Side-chain replacements in a nanobody against a Sphingobacteriaceae response regulator receiver protein

The target is a response regulator receiver protein from Sphingobacteriaceae.

Target sequence: MSKKIIVIEDNHDILDMIAYILEDEGYQVISSLNSEPLEDVENHKPNLILLDDWLPDSYGHDLCRELKASPATAHIPVLLISSVRNLQEIALECNADGFIRKPFDIEYLISTVRHHLDVKPLETSGH

Starting nanobody sequence: EVQLVESGGGLVQAGGSLRLSCVASGIDLRFSAVAWYRQPPGNERDWVATIQEEYTEYADSVKGRFTVSRDNAKNTLYLQMNSLEPEDTATYYCWDFFSNIWGQGTLVTVSS

The site comprises a strand (G98 to R101), adjoining loops, and helical faces bearing Q88, L92, Y108 and H115. Numbering is sequential along each chain, not by an antibody scheme. All structures and outcomes here are computed, and none is measured.

In round 1, F31Y/F98Y is predicted to reduce affinity greatly relative to the starting design. Binder F31 in CDR1 lies against target E107, Y108 and S111, and binder F98 in CDR3 against target G98, Y108, T112 and H116. With a hydroxyl added to each ring, no reliable binding arrangement emerges.

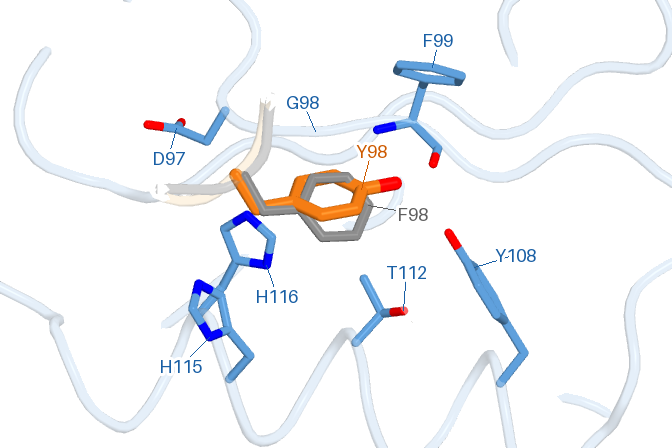
F98Y overlaid on the earlier pose near target Y108, T112 and H116, with the old side chain gray, the new one orange and target residues blue. In every panel, a dashed line is a polar contact in that particular model; a bond that most other predictions lack is treated as absent in the text.

In round 2, F98V would probably compromise binding severely. The complex cannot be placed with confidence. Valine is plausibly too short to span the target's strand and helix as the ring does.

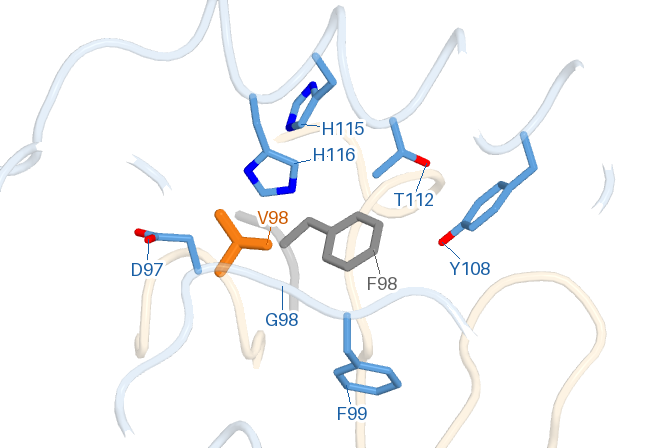
F98V near target G98, Y108, T112 and H116.

In round 3, Q52W/F97M likely loses heavily on binding. Binder Q52 in CDR2 hydrogen-bonds to target Y108 and the F99 backbone, while binder F97 in CDR3 covers target Q88, A91, L92 and D97 to F99. The variant gives up both an amide and a flat ring, and its position is uncertain.

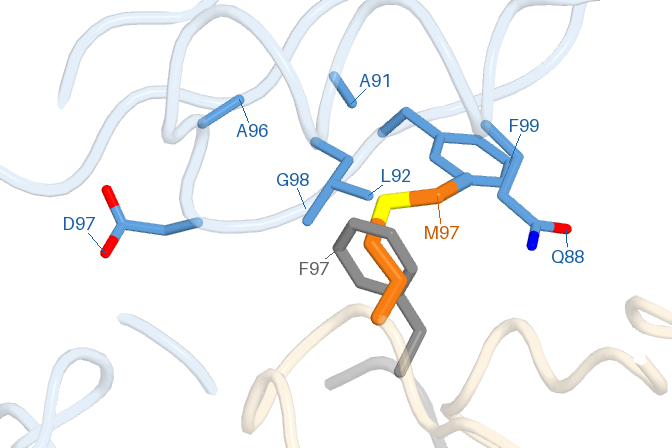
F97M near target Q88, L92 and F99.

In round 4, R30K/Q52F is predicted to weaken binding sharply. Binder R30 only grazes target Y108, and lysine retains its charge. Phenylalanine cannot reproduce the hydrogen bonds of Q52, a possible but unisolated reason why no dependable pose results.

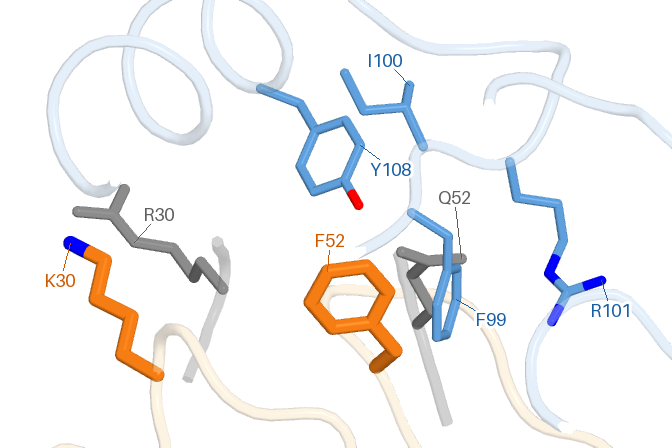
R30K/Q52F near target F99, R101 and Y108.

In round 5, F97L would probably impair binding greatly. The model finds no convincing complex. Leucine is still nonpolar, which suggests that the patch around target L92 and F99 needs the breadth of a ring as well.

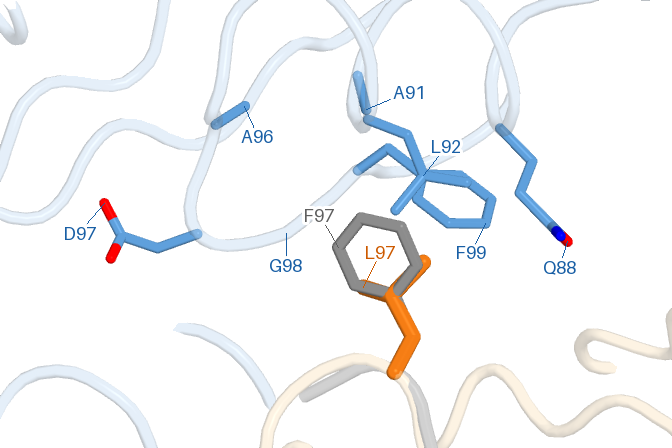
F97L overlaid on the earlier pose near target A91, L92 and F99.

In round 6, Q52I/Y55L likely loses by a wide margin. Binder Y55 in CDR2 rests on target R101 and hydrogen-bonds to the backbone of K102 and P103. Both new side chains lack polar groups, and the binding geometry is unresolved.

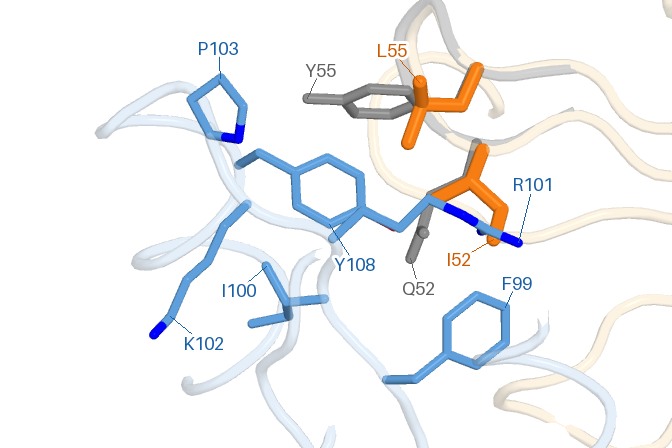
Q52I/Y55L overlaid on the earlier pose near target F99, R101 and P103.

In round 7, F98Y alone is predicted to reduce affinity greatly. No trustworthy pose appears, so this replacement could account for round 1 without F31Y. The hydroxyl may be costly to accommodate beside target Y108.

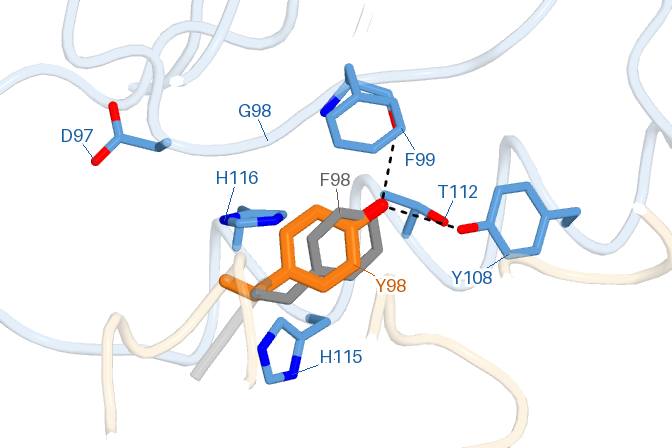
F98Y near target F99, Y108 and H116.

In round 8, E53Q would probably improve binding, and it becomes the running best. Binder E53 in CDR2 places a negative charge near target D105. Glutamine preserves the packing against target F104 and Y108 and the hydrogen bond to the D105 backbone. Both Q53 and binder Q52 also gain bonds to the target R101 backbone. Relief of repulsion and the amide's ability to donate hydrogen bonds plausibly explain the gain.

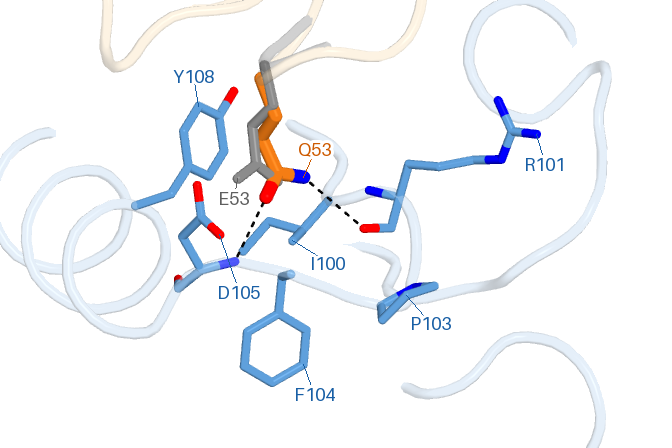
E53Q near target R101, F104, D105 and Y108.

In round 9, L29V/V34L likely wins on binding against the running best and is carried forward. Neither CDR1 position touches the target consistently, before or after, so contacts do not explain the result. Altered packing within the nanobody is one possibility.

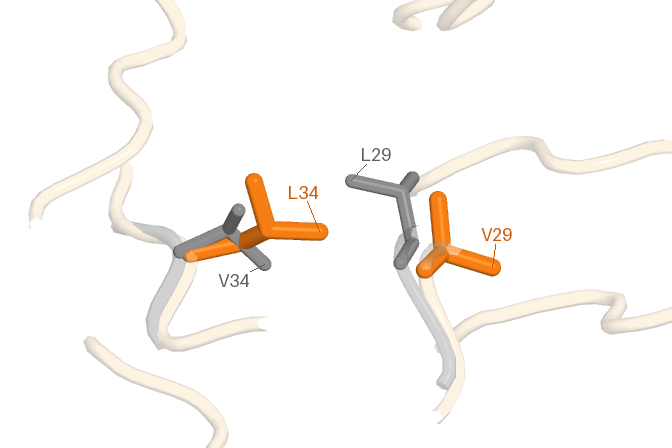
L29V/V34L, with no target residue close enough to be drawn.

In round 10, R30M/Y55D is predicted to lower affinity substantially, and the complex is poorly defined. Methionine removes a charge at the binder's periphery. Aspartate might complement target R101, but it lacks tyrosine's ring and probably its reach to the target P103 backbone.

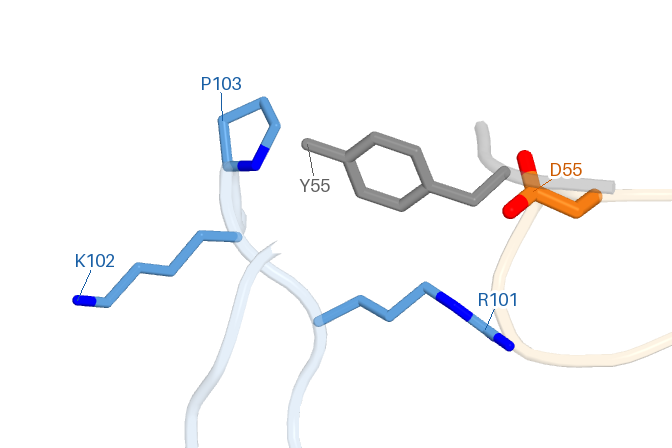
Y55D near target R101, K102 and P103.

In round 11, A35V/Y55F would probably compromise binding. Binder position 35 in CDR1 still only brushes target Q88. F55 lies against target R101, K102 and P103 but has no hydroxyl to bond with the backbone. A hydrogen bond from binder Y37 to target Q88 also disappears.

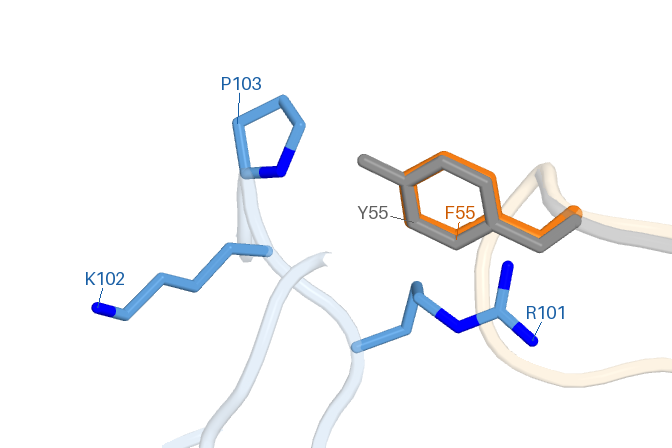
Y55F near target R101, K102 and P103.

In round 12, S32L/F97H likely loses heavily, with no credible placement of the binder. Binder S32 in CDR1 bonds to target Y108 through its backbone, which leucine could also do. Histidine offers a smaller, polar ring that may suit the patch around target L92 poorly, although the two effects are not separated.

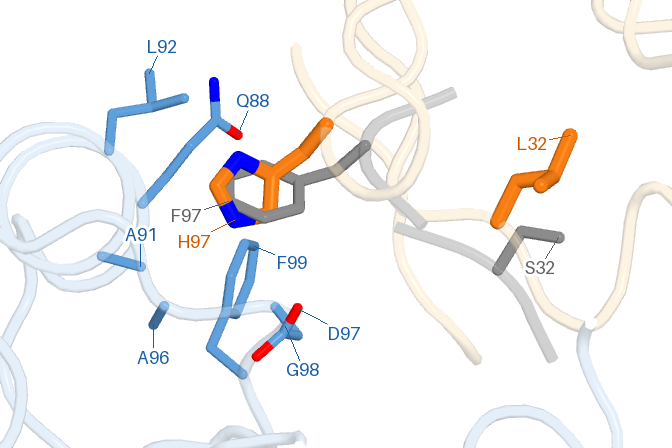
S32L/F97H near target Q88, L92 and F99.

In round 13, T50S/S99D is predicted to enhance affinity and joins the running best. In CDR2, serine 50 keeps the hydrogen bond to target Q88 while shedding threonine's packing. In CDR3, aspartate 99 turns a marginal contact with target H115 into a hydrogen bond, as suits a carboxylate beside histidine. Binder Y37 loses its bond to target Q88, and binder F97 its contact with target D97. The H115 bond may outweigh these losses, but neither replacement is tested alone.

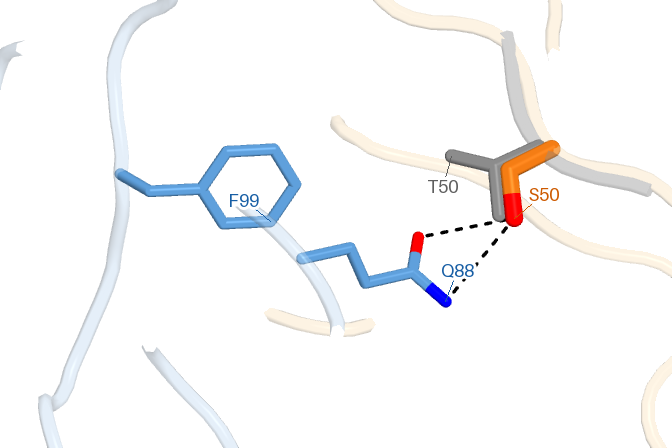
T50S near target Q88 and F99.

In round 14, A35Q/Y55R would probably weaken binding greatly. Binder Q35 gains packing and a hydrogen bond with target Q88. However, R55 loses target P103 and sets a positive charge against target R101. Binder Q52 trades its R101 backbone bond for one to that side chain, Q53 loses its bond to the target D105 backbone, and E57 its packing on target R85. The disturbance across CDR2 appears to exceed any local gain.

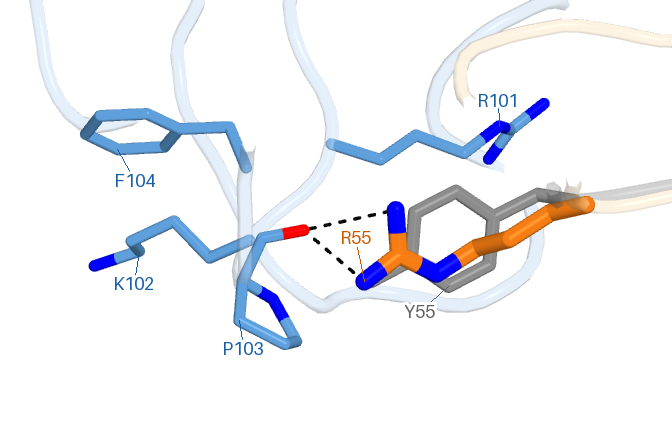
Y55R near target R101, P103 and F104.

In round 15, Y55H/F97I likely loses to the running best. Binder H55 retains target R101 but not P103, and binder I97 reaches only target Q88 and F99. Binder F98 picks up target F99 while losing Y108 and H115. Both smaller side chains cover less of the target, which may explain the decline.

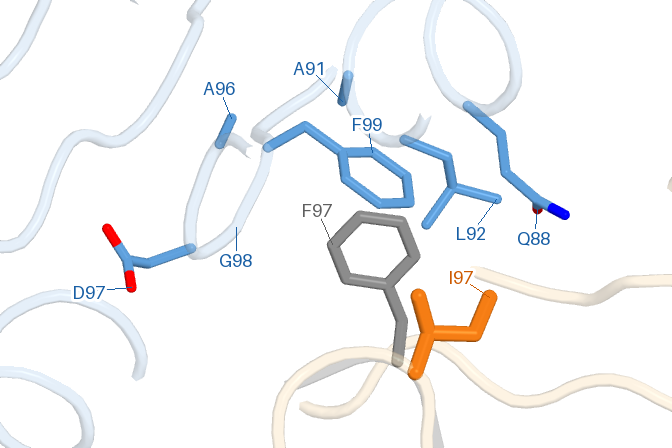
F97I near target Q88, A91, L92 and F99.

In round 16, S50A/Q53Y is predicted to reduce affinity markedly. Binder A50 cannot hydrogen-bond to target Q88. Binder Y53 contacts target Y108 and bonds to the D105 side chain, but loses F104 and both of glutamine's bonds to the target backbone. Binder F98 also leaves target Y108. The aromatic bulk seems a poor exchange for those polar links.

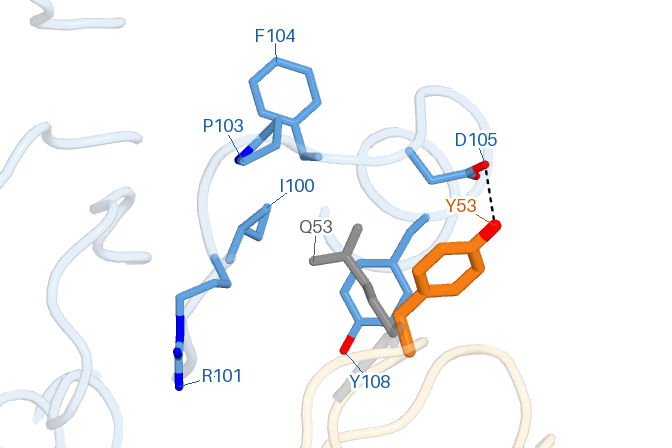
Q53Y near target R101, F104, D105 and Y108.

In round 17, S32I/F98Y would probably compromise binding. Binder I32 keeps its backbone bond to target Y108. This time Y98 has a defined position, retaining the ring's contacts and adding hydrogen bonds to target Y108 and the F99 backbone. The contacts do not explain the loss, though burying a hydroxyl may cost more than its bonds return.

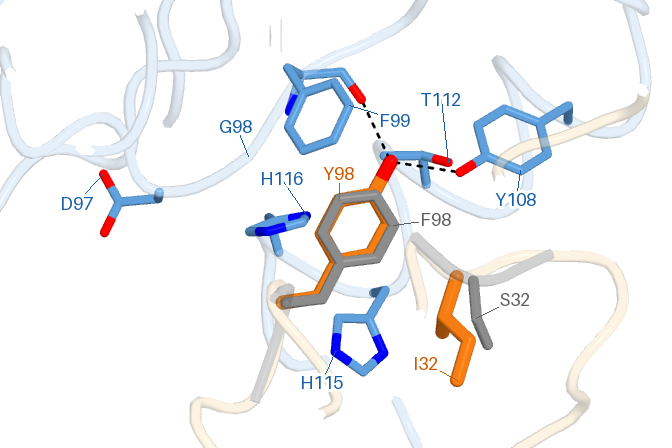
S32I/F98Y near target F99, Y108, H115 and H116.

In round 18, A33G/Y55F likely loses by a large margin. Glycine removes the CDR1 methyl that rests on target F99 and may loosen the loop. Binder F55 again packs without bonding to the target P103 backbone. Binder F97 gains target D97, and binder F98 exchanges target H115 for F99. The drop exceeds that of round 11, hinting at a role for A33, although the backgrounds differ.

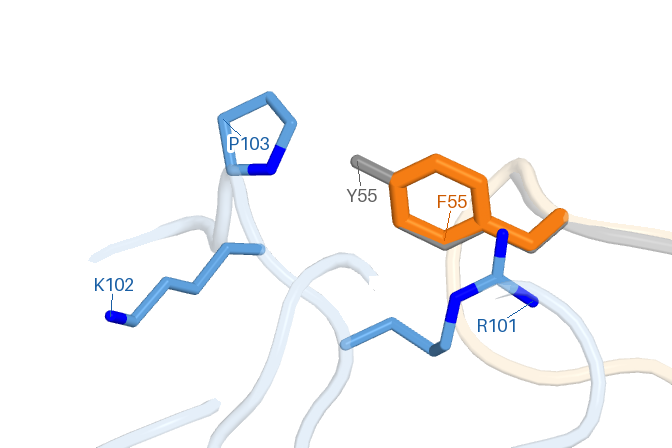
Y55F near target R101, K102 and P103.

In round 19, Q52L is predicted to reduce affinity greatly, leaving no reliable pose. Binder Q52 packs against target F99, I100 and Y108 while bonding to Y108 and the backbone of F99 and R101. Leucine has similar bulk but no polar group, pointing to these bonds as the requirement, in keeping with the tryptophan, phenylalanine and isoleucine variants.

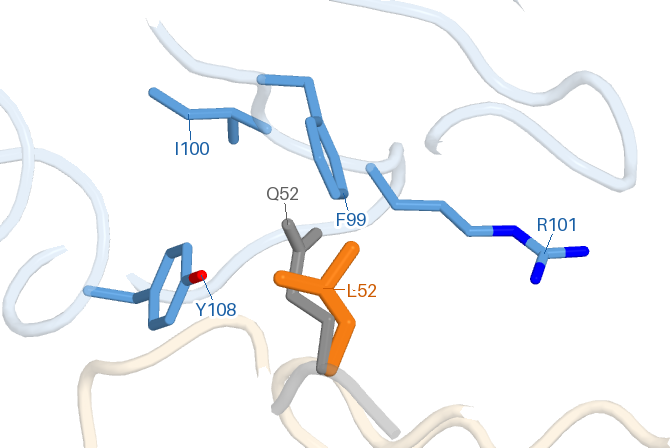
Q52L near target F99, I100, R101 and Y108.

The best design overall is that of round 13, carrying L29V/V34L/T50S/E53Q/S99D. It has a confidently modelled interface and is predicted to bind far better than the starting nanobody.

Final nanobody sequence: EVQLVESGGGLVQAGGSLRLSCVASGIDVRFSALAWYRQPPGNERDWVASIQQEYTEYADSVKGRFTVSRDNAKNTLYLQMNSLEPEDTATYYCWDFFDNIWGQGTLVTVSS

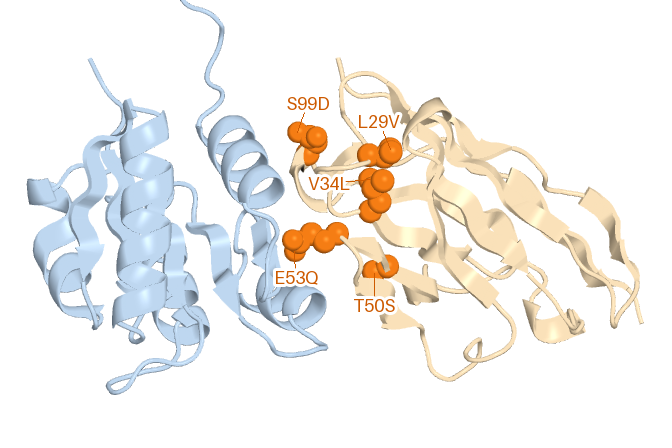
The final complex, with the target pale blue, the binder pale orange and side chains that differ from the start as orange spheres.

The predictions favor a binder that pairs aromatic packing with hydrogen bonds to the target's exposed backbone. Phenylalanine is preferred at binder 97, over target L92 and F99, and at binder 98, between the target's strand and the Y108 helix. Glutamine is preferred at binder 52 and 53, where neutral amides engage the target backbone at F99, R101 and D105. Tyrosine at binder 55 supplies a ring for target R101 and a hydroxyl for P103, although its replacements are tested only in pairs.

Around this core, the favored design keeps F31, A33 and W95 for packing, and E57 for salt bridges with target R85 and R101. It adds V29 with L34 away from the interface, and S50 with D99 to bond with target Q88 and H115, each pair supported only as a pair. The predictions argue against nonpolar residues at binder 52, smaller side chains at 97 or 98, a hydroxyl on the ring at 98, and negative charge at 53 beside target D105.